# A nanobody interface on a Bradyrhizobium amidase

An arginine on a surface helix was the landmark of this site on the N-acetylmuramoyl-L-alanine amidase of an unclassified Bradyrhizobium. The starting nanobody surrounded it with aromatic rings and met its charge with an aspartate. Every statement about binding here rests on a computed assessment of a predicted structure, not on a measurement.

Target sequence: MLDVGHTPEQPGATSARGVPEFEFNLKLARRVSLELARSGYLVSVLVVHGIGQEQLLNRVAQAKRYSPTLFISIHHDSVQPLFIHEWSFAGRANHYSDEFSGFSIFLSELTPKFAESLAAAQILADELIRQGLRPSLHHAMKIPGEGRKLIDRQRGIYLNDRLAVLKEAFYPALLLEAGVIVNRADEINLQTETMQAQIAQAITQTVSRRFCGTNGSKAPPGLLDGHDSERK

Starting nanobody: QVQLVQSGGGLVQAGGSLRLSCAASVRLSSIGFMGWYRQAPGKQRELVADIFGPSNTNYADSGKGRFTISRDNAKNTVYLQMNRLKPEDTAVYYCHAFIVRGIATHAWGQGTQVTVSS

Predicted starting complex, target first:
């Protein structure tokens, strides 16, 4: 299952160019789901509406009811206010920080599926790095709002036991911060087909390597059934 | 299930123009992304253009400056205007929607052949 982080009504962070995080999460989830389906995997993409605690409870309940073999929450990252600067873009004052870039992966060790979640996160990080992405280490900084426990520095893997979608999961679950949308260069790259395809391939390879040689209801590689010219 | 019904396409000489249409069975405001993909013989299906909301458009390099995507909310229809067509534009063109309703889903049109003769 792919979880589109935040909601249309409460869209998360605002990019350096004023684009809401929810739009980045949705674009990436679209691209990843097409790649997974092309490779013959069954994928469900969760989009939740609303605000506050109600939307979070609804998200967790839907994920639990679906009971996926792997849950990936797709987010895009920001930085603490200390690192934020003002700039002018398209005649408006916007906010940016070019100091941090790259991906981060969050897990919870409060789930009974921590060992499997960590294994999937390590594969995902390795596949992202192989695609040319780099981890961000800024969530480990000893400042207000950060100080997350970095359990794998080379892969950018952190613990955060406050994330309900992770700690309440009875299935392997991770949260991907795909890149830093307040970073002006990272924002541009994250919107490209090339970057989205690289992340989609990394996630698809993670799913593939997880099911290789053990347990797979995998269809042969192919496109979604519809009006396309390819047959499975 | 959302239905996408395509119209337009056909045979045109190089330098000509075609307009593809895609009518959705639901209001366009309930769809996240709509767009056009194409597949030439022996190639992978590739993005041509998409639109998010009323005016957030994106174009693949192959059609940039020649192709225009637009939407008409009153008709629940998305258009692809293709100008200065080249033999390399010959493909089956598919309308695509990414529907963001709880569990988001992909919908595809039936496909239409576009053939550009030299």
């Amino acid at each position: 299952m792919l979880d589109v982080g935040h909601t249309p009504e409460q869209p998360g962070a605002t990019s350096a160019r004023g684009v809401p995080e929810f739009e980045f999460n949705l674009k990436l989830a679209r691209r990843v789901s097409l790649e997974l389906a092309r490779s013959g995997y069954l994928v469900s993409v969760l989009v939740v509406h609303g605000i506050g605690q109600e939307q979070l409870l609804n998200r967790v309940a839907q994920a639990k009811r679906y009971s996926p073999t792997l849950f990936i929450s797709i987010h895009h990252d920001s930085v603490q206010p200390l690192f934020i600067h003002e700039w002018s873009f398209a005649g408006r004052a916007n906010h940016y920080s070019d100091e941090f870039s790259g991906f981060s992966i969050f897990l919870s060790e409060l789930t009974p599926k921590f060992a499997e979640s960590l294994a999937a996160a390590q594969i995902l990080a390795d596949e992202l790095i192989r695609q040319g992405l780099r981890p961000s280490l800024h969530h480990a900084m000893k400042i207000p709002g950060e100080g997350r426990k970095l359990i794998d520095r080379q892969r950018g893997i952190y613990l955060n036991d406050r994330l309900a979608v992770l700690k309440e999961a009875f299935y392997p679950a991770l949260l991907l911060e795909a890149g830093v949308i307040v970073n002006r260069a990272d924002e541009i790259n994250l919107q490209t087909e090339t970057m989205q395809a690289q992340i989609a391939q990394a996630i698809t390879q993670t799913v593939s390597r997880r099911f290789c040689g053990t347990n797979g209801s995998k269809a042969p590689p192919g496109l979604l059934d519809g009006h396309d010219s390819e047959r499975k | 299930q959302v239905q996408l019904v395509q119209s337009g396409g056909g045979l045109v000489q190089a330098g000509g123009s075609l307009r593809l249409s895609c009518a959705a069975s639901v209001r366009l405001s309930s769809i996240g992304f709509m767009g056009w993909y194409r597949q030439a013989p022996g190639k992978q299906r590739e993005l041509v253009a998409d639109i998010f909301g009323p005016s957030n458009t994106n174009y693949a390099d192959s059609g940039k400056g020649r192709f225009t995507i637009s939407r008409d909310n009153a008709k629940n229809t998305v258009y692809l205007q293709m100008n200065r067509l080249k033999p390399e534009d010959t493909a089956v063109y598919y309308c695509h929607a990414f529907i963001v309703r709880g569990i988001a889903t992909h919908a595809w049109g039936q496909g239409t052949q576009v053939t550009v003769s030299s």

Numbering is sequential along each chain, not by an antibody scheme. That arginine, target Arg30, formed a salt bridge with binder Asp50 and touched binder Phe33, His96, Phe98 and His106. Target Glu23, Leu26 and Lys27 lay along the same helix. Beside it, the binder's CDR3 made backbone hydrogen bonds to target Val45 and Val47.

## Trial 1: phenylalanine 98 to tryptophan

This CDR3 substitution reduced predicted binding. Phe98 had rested against target Leu26, Arg30 and Val45. Tryptophan kept these contacts and reached Ala29, but the pose shifted. Binder Phe52 and Asn56 gained target Lys27, while binder His106 lost target Ser33 and Leu34. The larger ring probably could not fit without moving the nanobody.

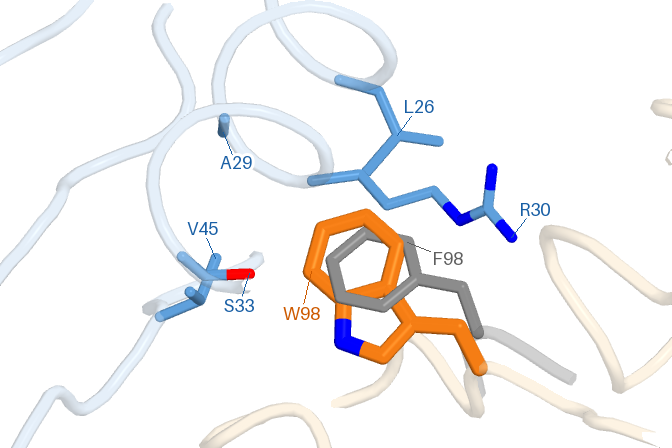
Phenylalanine 98 (gray) to tryptophan (orange), with target Leu26, Ala29, Arg30, Ser33 and Val45 in blue. These views use one predicted model apiece and draw its polar contacts as dashes; the description keeps to bonds found in a majority of the models.

## Trial 2: phenylalanine 52 to tyrosine, phenylalanine 98 to leucine

Predicted affinity decreased with this pair. In CDR2, Tyr52 touched target Glu23 and Leu26 as phenylalanine had. Leu98 retained target Leu26 and Arg30 but fell short of Val45. This trial alone could not assign the loss to either substitution.

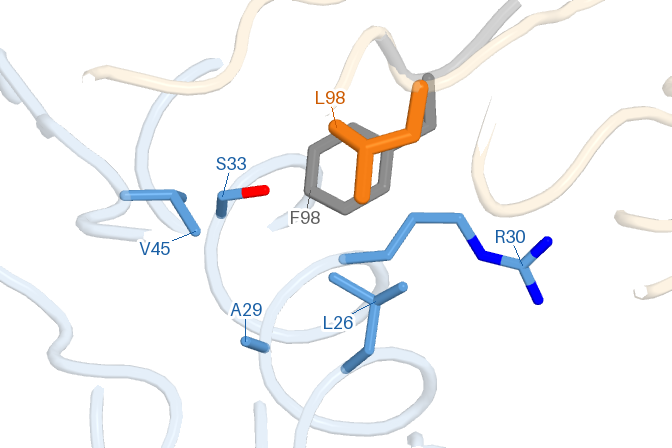
Phenylalanine 98 to leucine, beside target Leu26, Arg30 and Val45.

## Trial 3: phenylalanine 52 to tyrosine

Alone, this substitution left predicted binding essentially unchanged, and the starting nanobody remained the working design. The ring still lay against target Glu23 and Leu26, and a new hydrogen bond from binder Gln44 to target Arg38 brought no evident benefit. Since the hydroxyl was tolerated, Leu98 was the likely cause of the previous loss.

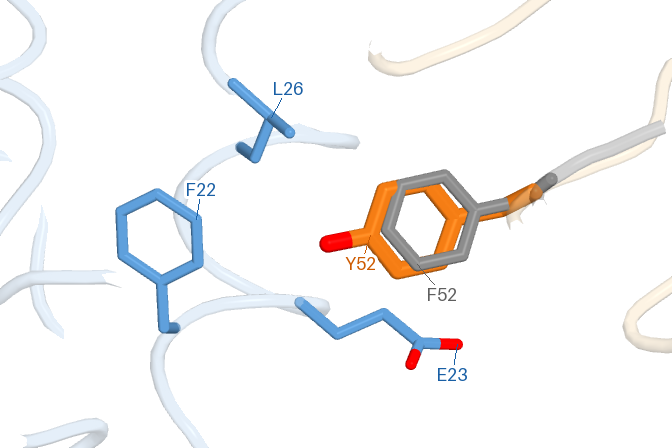
Phenylalanine 52 to tyrosine, near target Phe22, Glu23 and Leu26.

## Trial 4: asparagine 56 to arginine

The modelled interface improved, and Arg56 entered the working design. In CDR2, asparagine had made a hydrogen bond to target Glu23. Arginine formed a salt bridge with that glutamate and lay against both it and target Val19. Its positive charge and longer reach plausibly both helped.

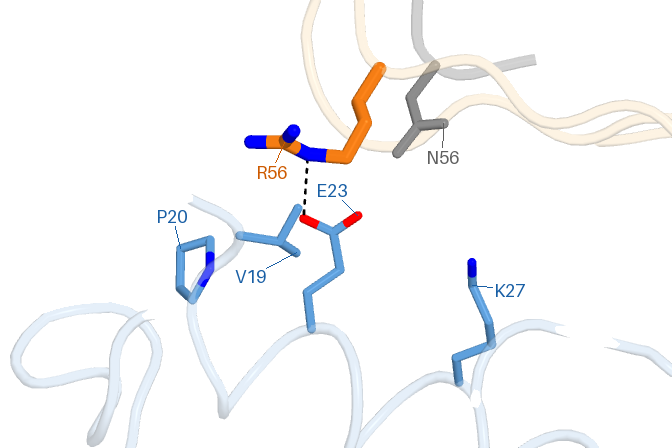
Asparagine 56 to arginine, with target Val19, Pro20, Glu23 and Lys27.

## Trial 5: phenylalanine 52 to histidine

Predicted binding was weaker with histidine. It gained a hydrogen bond to target Glu23 but gave up Leu26, and binder Arg56 lost target Val19. Covering the leucine, as both phenylalanine and tyrosine had done, appeared to matter more than adding a polar bond.

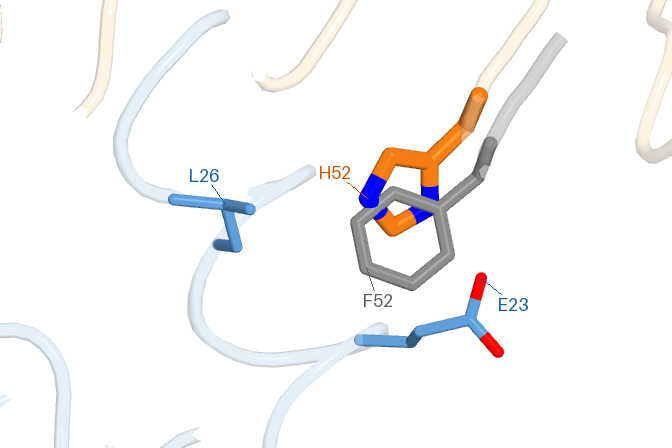
Phenylalanine 52 to histidine, next to target Glu23 and Leu26.

## Trial 6: alanine 104 to leucine

Predicted affinity decreased sharply after this CDR3 substitution. Leucine preserved alanine's backbone hydrogen bond and packing with target Val45 and added contact with Val47. However, binder Val100 lost target Leu26. The extra bulk may have crowded the loop away from the helix.

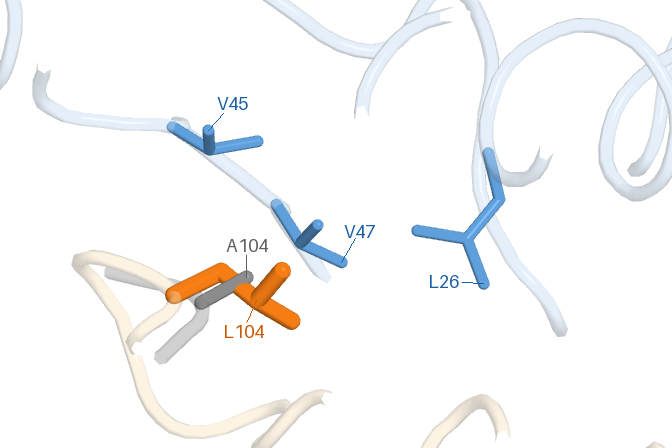
Alanine 104 to leucine, among target Leu26, Val45 and Val47.

## Trial 7: phenylalanine 98 to threonine, isoleucine 103 to leucine

Together, these CDR3 substitutions were expected to reduce affinity greatly. Thr98 only grazed target Leu26 and Arg30 and no longer reached Val45. Leu103 kept target Leu46 and Tyr66 but lost Ser44. A new hydrogen bond from the backbone of binder Val100 to target His49 did not compensate. The missing ring was a plausible cause, though the two effects were not separated here.

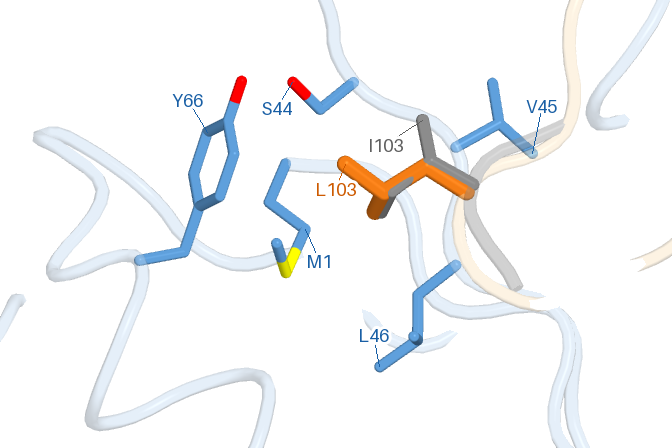
Isoleucine 103 to leucine, with target Ser44, Leu46 and Tyr66.

## Trial 8: asparagine 58 to tyrosine

Tyrosine at this CDR2 position made predicted binding stronger and was carried forward. Asparagine had merely brushed target Lys27. The longer side chain reached a separate stretch of the target, resting on Thr192 and hydrogen bonding to the backbone of Glu193. Binder Asp50 also gained a salt bridge to target Lys27. The gain seemed to come from extending the interface at a little-used position.

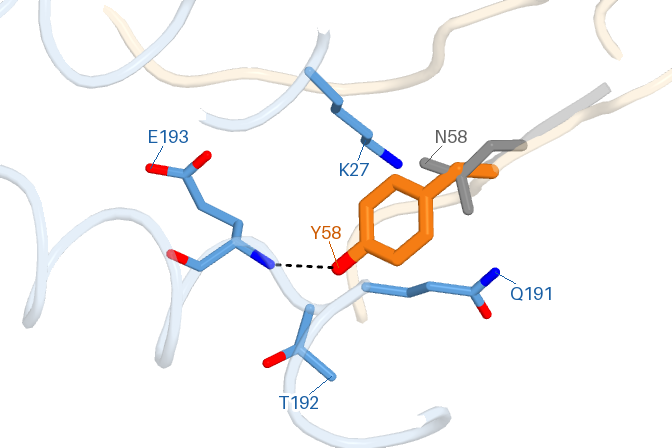
Asparagine 58 to tyrosine, near target Lys27, Gln191, Thr192 and Glu193.

## Trial 9: phenylalanine 33 to tyrosine, aspartate 50 to arginine

The modelled interface deteriorated severely, and the nanobody could not be placed reliably. Previously, Phe33 in CDR1 had covered target Leu26, Lys27 and Arg30, while Asp50 in CDR2 had paired with both basic residues. An arginine facing them would probably be repelled, but neither substitution was tried alone.

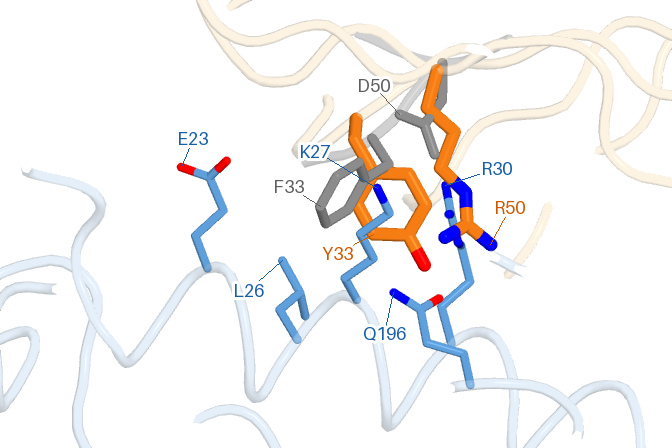
Phenylalanine 33 to tyrosine and aspartate 50 to arginine, laid onto the earlier design's pose beside target Leu26, Lys27 and Arg30.

## Trial 10: phenylalanine 33 to threonine, glycine 102 to glutamine

Predicted affinity increased, and both substitutions joined the working design. Thr33 gave up target Leu26, stayed against Lys27, and replaced packing on Arg30 with a hydrogen bond. In CDR3, Gln102 kept glycine's backbone bond to target Val47 and added a side chain that reached Gln62.

Elsewhere, binder Ile31, Phe52 and Trp108 picked up target Pro8, Lys27 and Leu34 respectively, while binder Ile103 lost target Ser44. A smaller residue at position 33 may have let its neighbours settle closer, but the credit belonged to the pair.

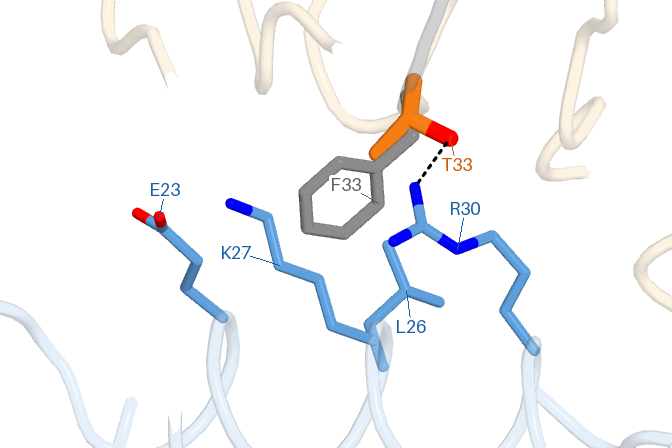
Phenylalanine 33 to threonine, with target Glu23, Leu26, Lys27 and Arg30.

## Trial 11: phenylalanine 52 to tyrosine, phenylalanine 98 to tyrosine

Adding a hydroxyl to both rings greatly reduced predicted binding. Tyr52 kept target Lys27 but lost Phe22, Glu23 and Leu26, and Tyr98 lost target Val45. Binder Thr33 and Ile31 also lost their contacts, although Tyr58 gained packing on target Glu193. Tyr52 had been tolerated earlier, which cast suspicion on a hydroxyl at position 98, but the surrounding design had since changed.

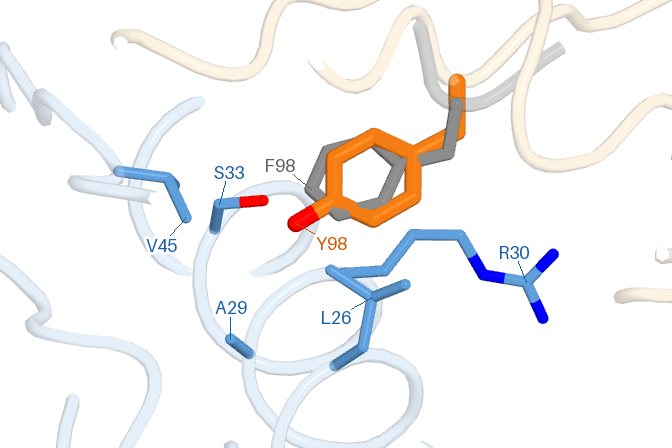
Phenylalanine 98 to tyrosine, beside target Leu26, Ala29, Arg30 and Val45.

## Trial 12: arginine 56 to lysine

Predicted binding was much weaker with lysine. The salt bridge to target Glu23 survived, but the contact with Val19 did not. Binder Ile31 lost target Pro8, and binder Thr33 moved its packing from target Lys27 to Arg30. Charge alone was apparently insufficient. Arginine's longer side chain and flat tip may have fitted better, though these modest contact changes did not fully explain so large a loss.

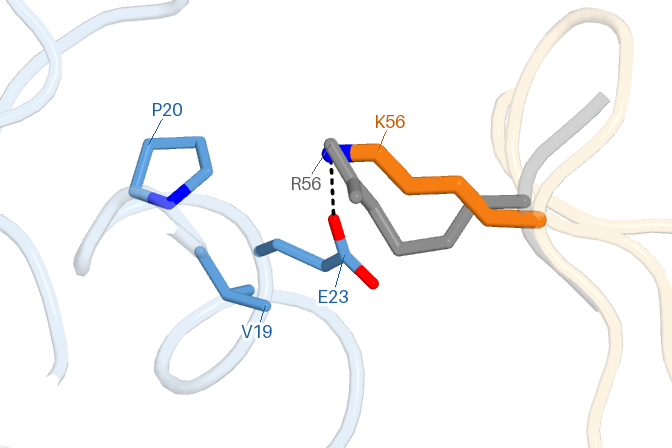
Arginine 56 to lysine, near target Val19, Pro20 and Glu23.

## Trial 13: phenylalanine 98 to threonine

This substitution by itself caused a large decrease in predicted affinity. No trustworthy pose emerged, so new contacts could not be read. Removing the ring presumably left a gap over target Leu26, Arg30 and Val45, which could also account for the outcome of trial 7.

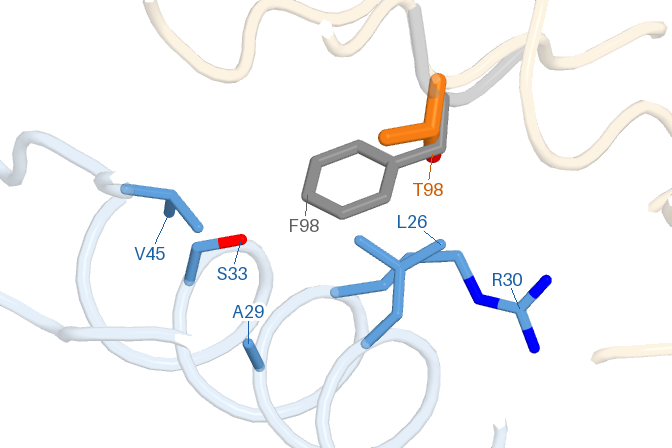
Phenylalanine 98 to threonine, superimposed on the earlier design's pose with target Leu26, Arg30 and Val45.

## Trial 14: phenylalanine 52 to glutamate, alanine 104 to tyrosine

This pair was expected to reduce affinity sharply, and the binding geometry was uncertain. Phe52 had touched target Phe22, Glu23, Leu26 and Lys27, and Ala104 had sat against target Val45. Glutamate would bring a like charge close to target Glu23, while tyrosine would add bulk where leucine had fared poorly. Either or both could have been responsible.

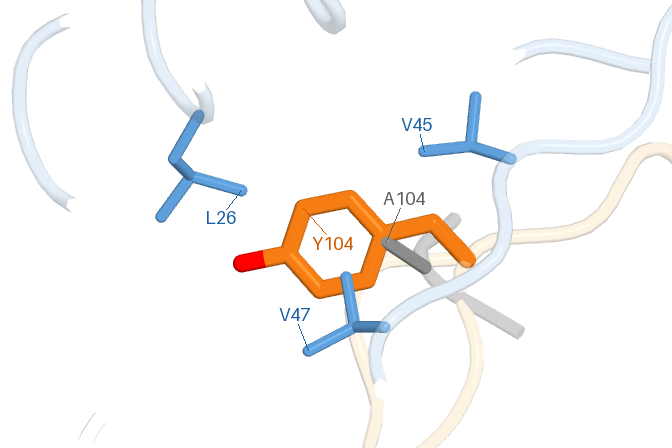
Alanine 104 to tyrosine, with target Leu26, Val45 and Val47.

## Trial 15: tyrosine 58 to aspartate

The modelled interface deteriorated, so the working design kept its tyrosine. That residue had lain against target Gln191 and Thr192 and bonded to the backbone of Glu193. Aspartate made only glancing contact with target Lys27 and Gln191, and binder Ile31 lost target Pro8. Like the original asparagine, it was probably too short to span the gap.

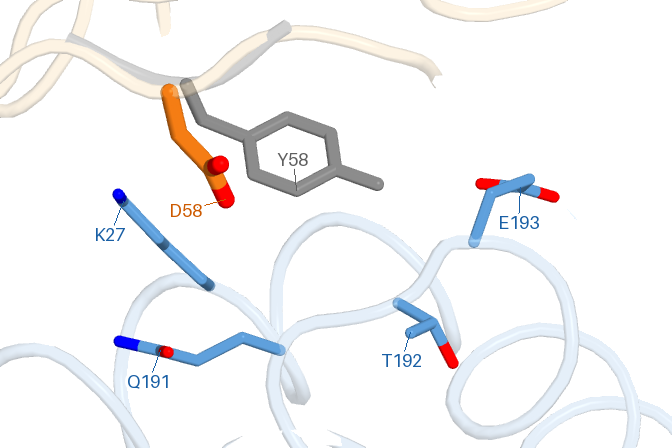
Tyrosine 58 to aspartate, near target Lys27, Gln191, Thr192 and Glu193.

## The final design and what the target favored

The best design was the one reached in trial 10, with far stronger predicted binding than the starting nanobody. It carried phenylalanine 33 to threonine, asparagine 56 to arginine, asparagine 58 to tyrosine and glycine 102 to glutamine.

Final nanobody: QVQLVQSGGGLVQAGGSLRLSCAASVRLSSIGTMGWYRQAPGKQRELVADIFGPSRTYYADSGKGRFTISRDNAKNTVYLQMNRLKPEDTAVYYCHAFIVRQIATHAWGQGTQVTVSS

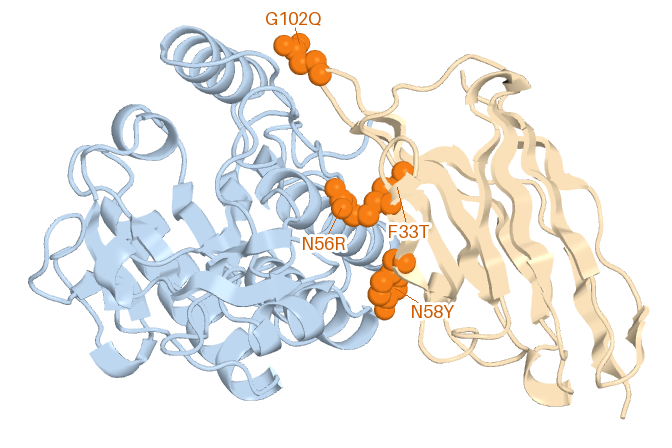
The final complex, with the target in pale blue, the binder in pale orange and the side chains that differ from the start as orange spheres.

At the centre of the site, the predictions favored closely fitted nonpolar rings. Binder position 98 needed phenylalanine over target Leu26, Arg30 and Val45, since every design with a larger, smaller or more polar residue there fared worse. Binder position 52 suited a ring that covered target Leu26, with tyrosine at best matching phenylalanine. Along target Val45 and Val47, the favored CDR3 kept its backbone hydrogen bonds and a small alanine at position 104.

Around that centre, the predictions favored complementary charge and sufficient reach. Binder Asp50 faced target Lys27 and Arg30, binder Arg56 spanned target Glu23 and Val19, and binder Tyr58 extended to target Gln191 through Glu193. Binder Thr33 and Gln102 were supported only as a pair. The binder changes to avoid were replacing Phe98, enlarging Ala104, putting histidine at position 52 and shortening Arg56 or Tyr58. On the weaker evidence of paired substitutions, the predictions also disfavored a positive charge at position 50 and a negative one at position 52.